Nanobody design against a MarR family regulator from Rhodospirillaceae

The target is a MarR family transcriptional regulator from Rhodospirillaceae, and the sequence used may be one domain of it.

Target sequence: MPPPLPTTPVPALVLPQQRLLLQLVAMSGDIAVTHTAPSSILWRTLDECVAQRWVDRTEISPGVYKVTLRPRGRAIARAEEAGAPPGADT

Starting nanobody (VHH): QVQLQESGGGLVQAGGSLRLSCAASGSVSSIILMGWYRQAPGKEREQVAGIYSSGSTIYADSVKGRFTISRDNDTVYLQMNSLKPEDTAVYYCAASKLADADSDDDYAYWGQGTQVTVSS

Predicted complex (target, then binder):
């Protein structure tokens, strides 16, 4: 039997820096980031959000990436805006 | 493609301990998150714990202080202490890869699941 595809509802387990990044993109609209420090907290947080499919990252010029919210990432940002973040009641 | 092999589930009395293991093999170089989800009968699947390639860990509030996730290369462990009947569920290992831009394939992989049963 094949394993189920990973589908997570709006995840309850979001790290603070991930939430901050998602909220920034939600408020500012698409942002551009440069790949100048691949081990930086910003870039690692971005990698994590891309892997979770909360954002898309598209290279728009050499070393410069546009970051856009996907629907799940927007839902996570909105949950905090609504004052009921995933898993906050525990 | 990635293959996940789980082990360590079983039956244990409340207050007991179990250690789950999940070994990843195959195309593991782009795995950025590994961890554990669980699903009890009649409930939605929930994330229990995760460990990012950065070393950052995250836990559900219901398991903080009792469960510890750790990683050794491509194997992830979940040490479950002070187990409660509420922890009874099928536990799934999961891995998330950094996605290729041109791929419609699955970006995450799941184990078959292992039953953990905690009796009172």

The site comprises the target's helical residues Q17, Q18, D47, E48, V50, A51 and Q52, strand residues D56, R57, T58, E59 and Y65, and loop residues P3, L13, L15, R53 and W54. Numbering runs sequentially along each chain and follows no antibody scheme. All structures and outcomes here are model predictions, with no experiment behind them.

Every substitution is in the nanobody. Each variant is built on and compared with the baseline, meaning the best design so far, which at first is the starting sequence.

Variant 1. Y52→N in CDR2 with L98→Y in CDR3 ranks far lower than the baseline. Originally, Y52 lies against the target's L15 and E48 and hydrogen-bonds to its Q18, while L98 rests on the target's V50. With a small amide replacing one side chain and a large ring replacing the other, the model cannot place the nanobody reliably. Either change could be responsible, and neither is kept.

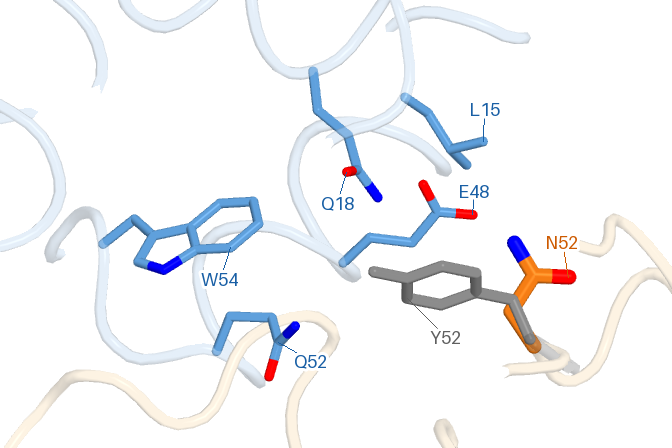
Y52→N laid onto the baseline's pose near target L15, Q18, E48, Q52 and W54, with the old side chain gray, the new one orange and target residues blue. Dashes in these pictures mark polar contacts in a single prediction; the text goes by what most predictions agree on, which may be fewer bonds.

Variant 2. Y52→L alone is a large predicted loss. Leucine is hydrophobic, but it lacks the flat ring that meets the target's L15 and E48 and the hydroxyl that can bond to Q18. Again no dependable binding mode emerges. This suggests that the position needs tyrosine's combination of reach, surface and polar tip, and Y52 stays.

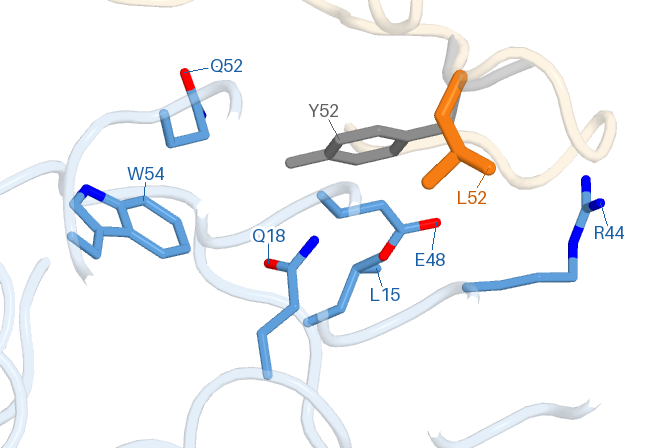
Y52→L laid onto the baseline's pose, with target L15, Q18, R44, E48, Q52 and W54.

Variant 3. Y107→F in CDR3 scores about level with the baseline. Both rings lie against the target's R53, although the nanobody settles somewhat differently. Aromatic rings pair well with arginine's flat, charged end, and the hydroxyl appears dispensable here. With no gain, tyrosine is retained.

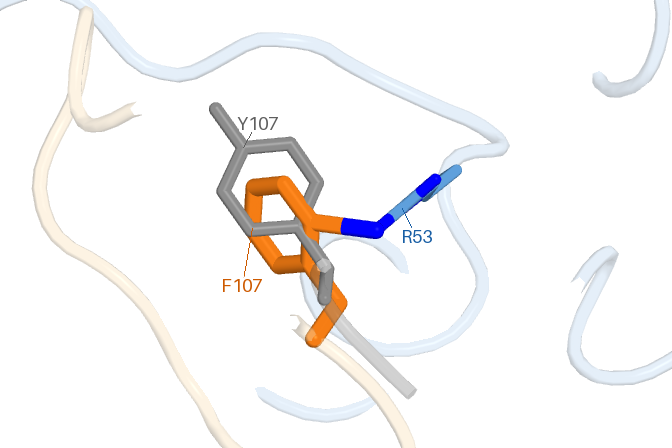
Y107→F beside target R53.

Variant 4. A99→V in CDR3 is favored by the calculation. Alanine has no consistent contact with the target, whereas valine grazes its V50 and R53. The nanobody also repositions, bringing its S96 against the target's A51. Valine's own contacts are so light that the benefit may come from how it seats the loop. V99 enters the baseline.

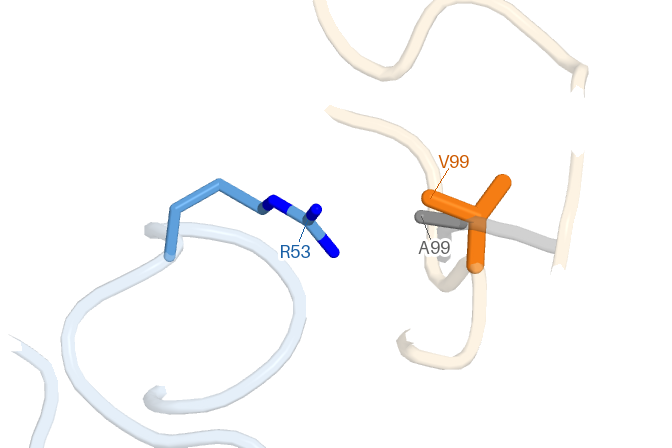
A99→V near target R53.

Variant 5. Y107→P is expected to hurt. Proline still meets the target's R53, but the binding geometry changes: the nanobody's I32 leaves the target's E48, and its W110 leaves the target's P6. A new hydrogen bond from framework R45 to the backbone of target P4 evidently does not compensate. Proline removes the aromatic face and constrains the backbone, and either could explain the result. It is dropped.

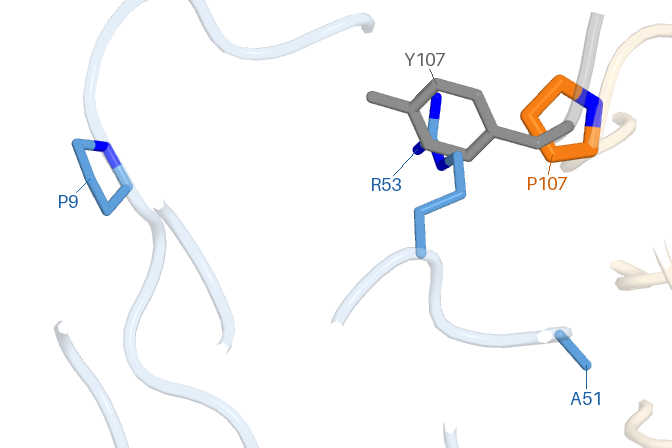
Y107→P with target P9, A51 and R53.

Variant 6. I58→H in CDR2 scores far below the baseline. Isoleucine sits against the target's L13, V14 and L15, a continuous hydrophobic stretch. With histidine, the modelled complex becomes uncertain. A polar ring is probably a poor partner for this greasy surface, and I58 remains.

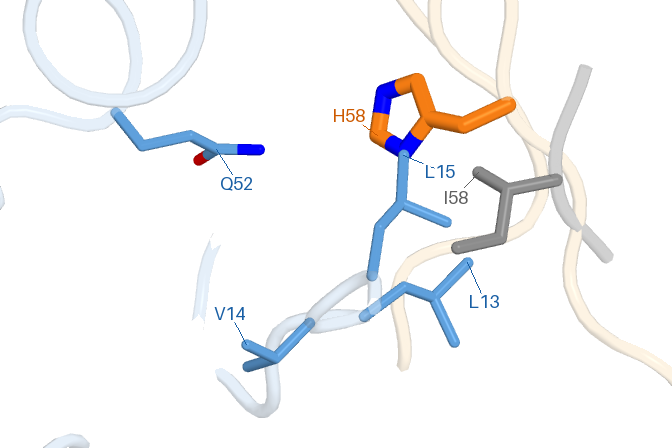
I58→H with target L13, V14, L15 and Q52.

Variant 7. Together, S54→H in CDR2 and Y107→T rank lower. S54, which initially hydrogen-bonds to the target's E48, by now only skims E48 and R44, and histidine makes fuller contact with R44. Threonine at 107 gives up the target's R53 and merely brushes A51, while the nanobody's S96 loses its own contact with A51. Removing the ring from R53 is a plausible cause, but the two effects cannot be separated. Both substitutions are discarded.

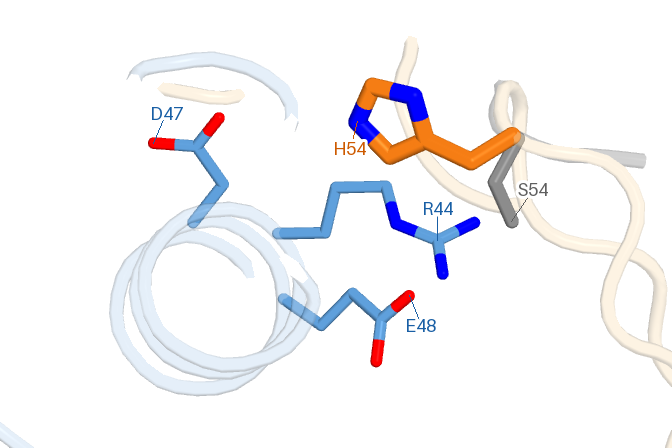
S54→H with target R44, D47 and E48.

Variant 8. L98→Y, this time alone, is disfavored. In the current baseline, leucine contacts the target's D47 and V50 on a helix surface. Tyrosine leaves the model without a trustworthy placement, possibly because its ring is too bulky for the space. It is not adopted.

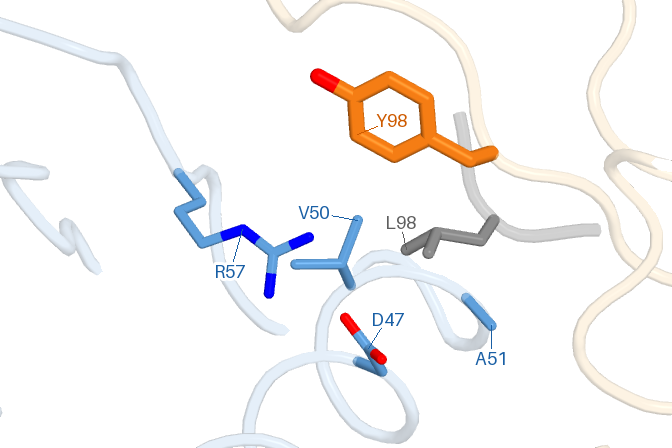
L98→Y with target D47, V50, A51 and R57.

Variant 9. L98→H is a predicted loss. Histidine makes only glancing contact with the target's D47, V50 and R57, where leucine sits firmly against D47 and V50. Taken with the tyrosine result, this suggests that a rigid ring fits this spot less well than an aliphatic side chain. The baseline is unchanged.

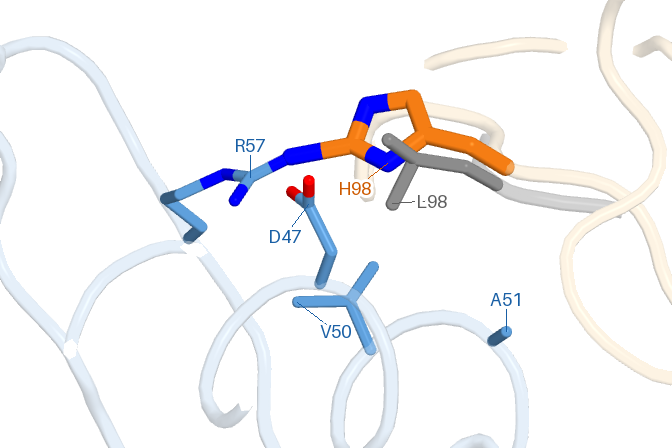
L98→H with target D47, V50, A51 and R57.

Variant 10. S96→N in CDR3 ranks higher. Serine simply rests against the target's A51. Asparagine keeps that contact and adds hydrogen bonds to the A51 backbone and to the target's Q52. Its longer side chain ends in an amide that both donates and accepts hydrogen bonds, which likely lets it engage polar groups beyond serine's reach. N96 is carried forward.

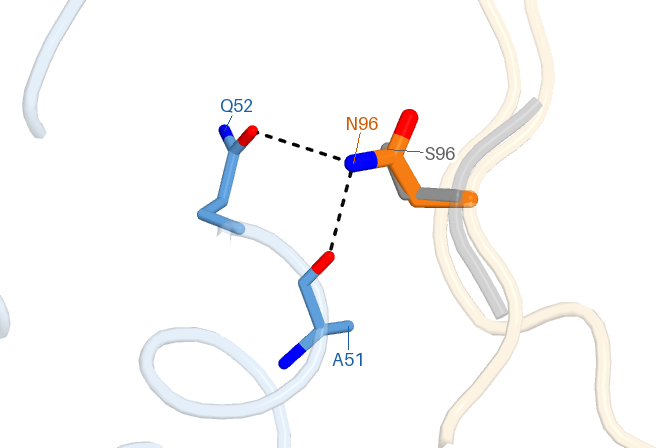
S96→N with target A51 and Q52.

Variant 11. The calculation strongly disfavors Y52→M with L98→I. At this stage Y52 hydrogen-bonds to the target's Q18 and Q52 as well as lying against L15 and E48, and L98 still meets D47 and V50. The variant has no credible docked arrangement. Methionine cannot reproduce tyrosine's hydrogen bonding, so position 52 is the likelier cause given variant 2, though isoleucine is not tested separately. Neither is kept.

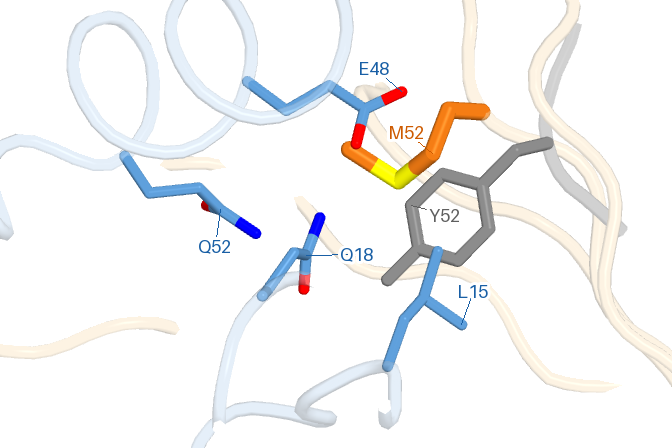
Y52→M with target L15, Q18, E48 and Q52.

Variant 12. Y59→F in CDR2 with L98→V leaves the ranking essentially unchanged. Either ring at 59 only brushes the target's L13, and valine preserves leucine's contacts with D47 and V50. Framework R45 loses a contact that it makes in the baseline with the target's P6. A smaller aliphatic residue thus seems acceptable at 98, at least in this pairing, but the baseline stands.

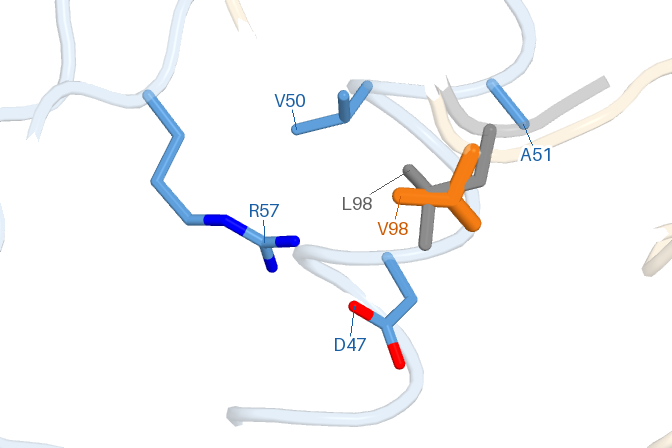
L98→V with target D47, V50, A51 and R57.

Variant 13. I58→H combined with A101→V in CDR3 ranks far lower. Histidine stays against the target's L13 and L15 but loses V14. Valine at 101 meets the target's D56 just as alanine does, and the nanobody's R45 parts from the target's P6. Since I58→H alone is also strongly disfavored, it probably drives the result, leaving valine's effect unknown. Both are dropped.

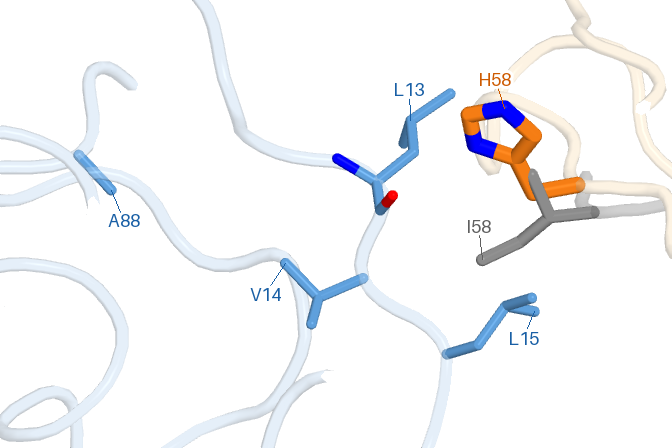
I58→H with target L13, V14, L15 and A88.

Variant 14. I32→V in CDR1 makes no appreciable predicted difference. Isoleucine spans the target's D47, E48 and A51, while valine, shorter by a carbon, keeps E48 and A51. The contact between framework R45 and target P6 also lapses. Neither lost contact appears to matter much, and I32 is retained.

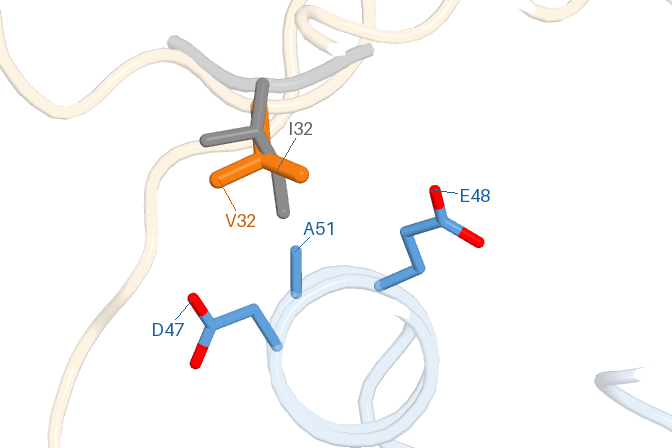
I32→V with target D47, E48 and A51.

Variant 15. K97→W in CDR3 is expected to hurt badly. Lysine only grazes the target's A51, yet with tryptophan the model finds no convincing complex. So slight a contact does not explain the size of the effect. The large ring may crowd the interface or distort CDR3, and K97 stays.

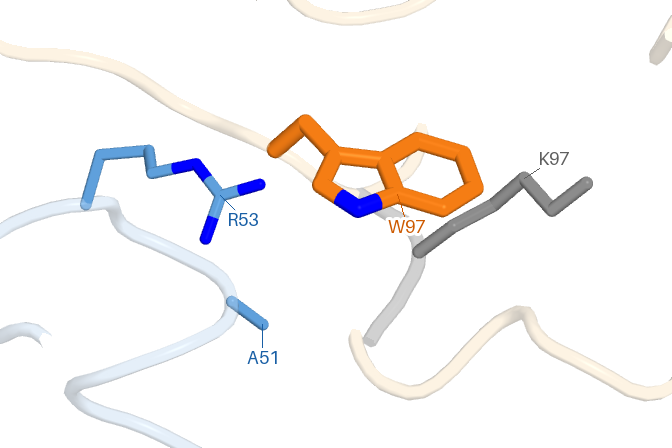
K97→W laid onto the baseline's pose, with target A51 and R53.

Variant 16. Y107→K scores below the baseline. Close contact with the target's R53 dwindles to a light touch, and the nanobody's R45 comes away from the target's P6. Lysine offers no aromatic face and brings a positive charge near arginine, both plausible drawbacks. Only phenylalanine has matched tyrosine at this position, and Y107 remains.

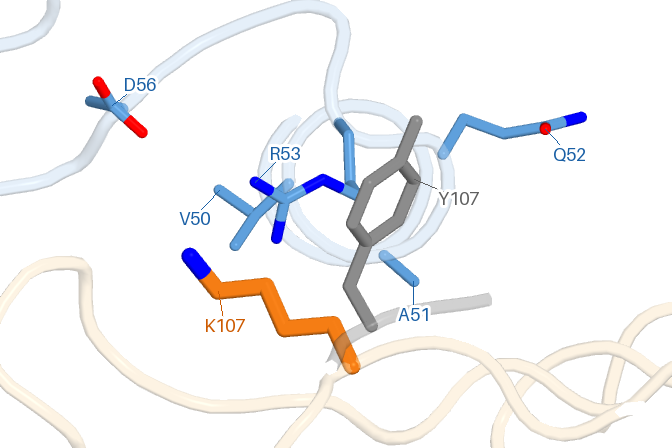
Y107→K with target V50, A51, Q52, R53 and D56.

Variant 17. M34→T in CDR1 is a predicted gain. Neither residue makes sustained contact with the target, so the contacts do not account for it. A smaller, branched side chain might alter how the neighboring binding loops are supported, but that is conjecture. T34 joins the baseline.

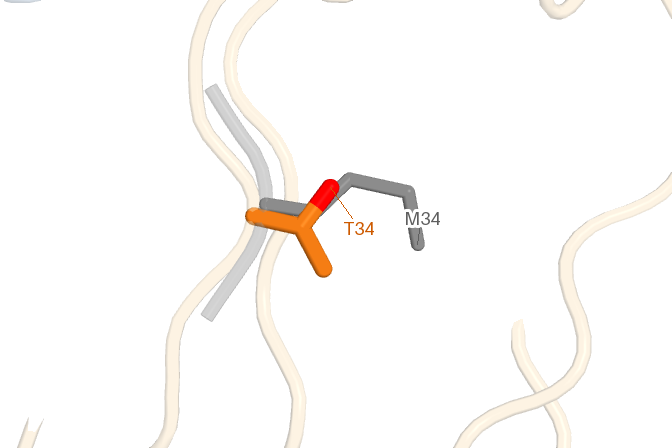
M34→T, with no target residue close enough to be drawn.

Variant 18. S56→D in CDR2 with L98→A scores above the baseline. Serine only skims the target's L15, whereas aspartate lies against it and hydrogen-bonds to Q17, despite approaching the like-charged E48. Alanine at 98 retains contact with the target's D47 and V50. The nanobody reseats: its Y52 now presses against target Q18, its D100 meets target R57, and its A101 forms a backbone-to-backbone hydrogen bond with R57. In exchange, framework Y37 leaves target V10, framework Q47 loses a hydrogen bond to the target's L13 backbone, and I58 leaves target V14. The new polar contact may help, and the smaller residue at 98 may let CDR3 approach the target's strand, but neither substitution can be credited alone. Both are carried forward.

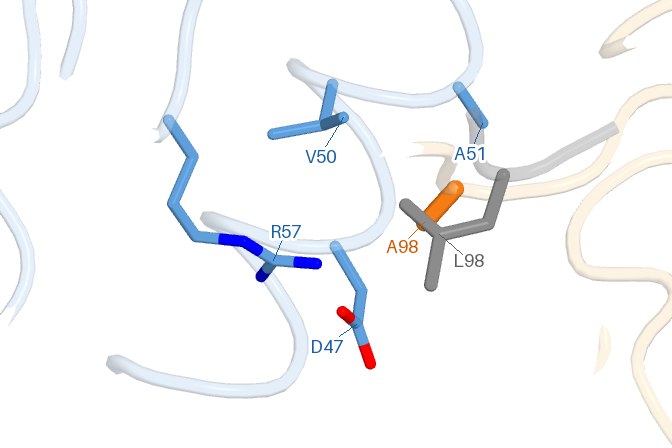
L98→A with target D47, V50, A51 and R57.

Variant 19. I32→V on this newer baseline ranks about the same. As in variant 14, valine holds the target's E48 and A51 and gives up D47. The repeat supports the inference that isoleucine's extra reach contributes little, and the substitution is not adopted.

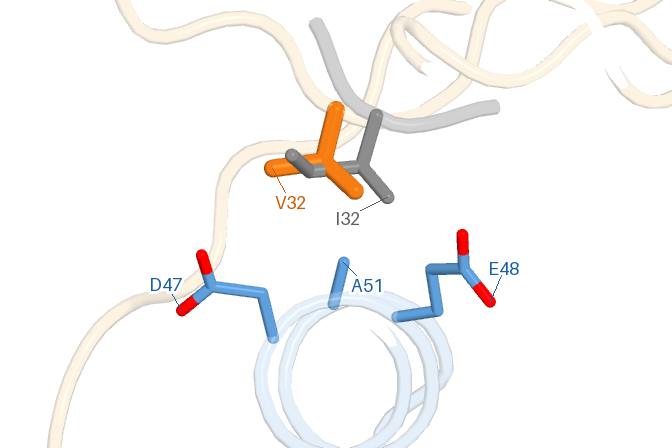
I32→V with target D47, E48 and A51.

The best design overall is variant 18, which carries M34→T, S56→D, S96→N, L98→A and A99→V. It ranks far higher than the starting nanobody, and its interface is predicted with confidence.

Final sequence: QVQLQESGGGLVQAGGSLRLSCAASGSVSSIILTGWYRQAPGKEREQVAGIYSSGDTIYADSVKGRFTISRDNDTVYLQMNSLKPEDTAVYYCAANKAVDADSDDDYAYWGQGTQVTVSS

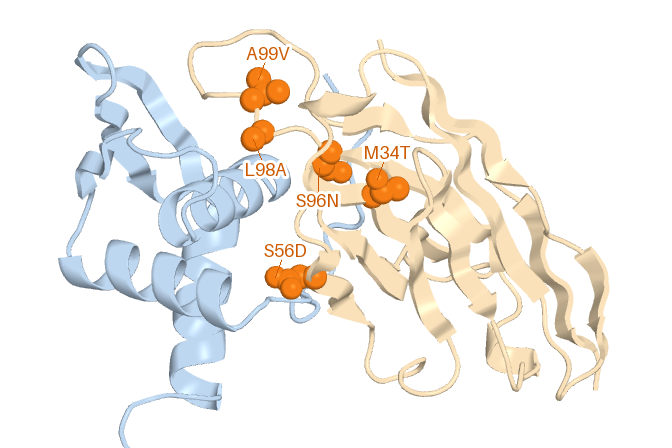
The whole final complex, with the target pale blue, the nanobody pale orange and the side chains that differ from the start as orange spheres.

For CDR2, the predictions favor tyrosine at 52, lying against the target's L15, Q18 and E48 and hydrogen-bonding to Q18 and Q52. They also favor a hydrophobic side chain such as isoleucine at 58, covering the target's L13 and L15. Aspartate at 56 adds a hydrogen bond to target Q17, though its benefit is seen only together with A98.

Along the target's helix from D47 to Q52, the predictions favor compact side chains: isoleucine or valine at 32, a small or medium aliphatic residue at 98, and asparagine at 96, which bonds to the target's A51 backbone. An aromatic ring at 107, tyrosine or phenylalanine, suits the target's R53. On the target's strand, the final model has the nanobody's D100 in a salt bridge with R57, and its A101 against D56 and bonded to the R57 backbone. Valine at 99 and threonine at 34 are also favored, probably for indirect reasons.

The substitutions to avoid, by these predictions, are those that remove tyrosine from 52, put histidine at 58 or tryptophan at 97, introduce a ring at 98, or take the aromatic ring away from 107.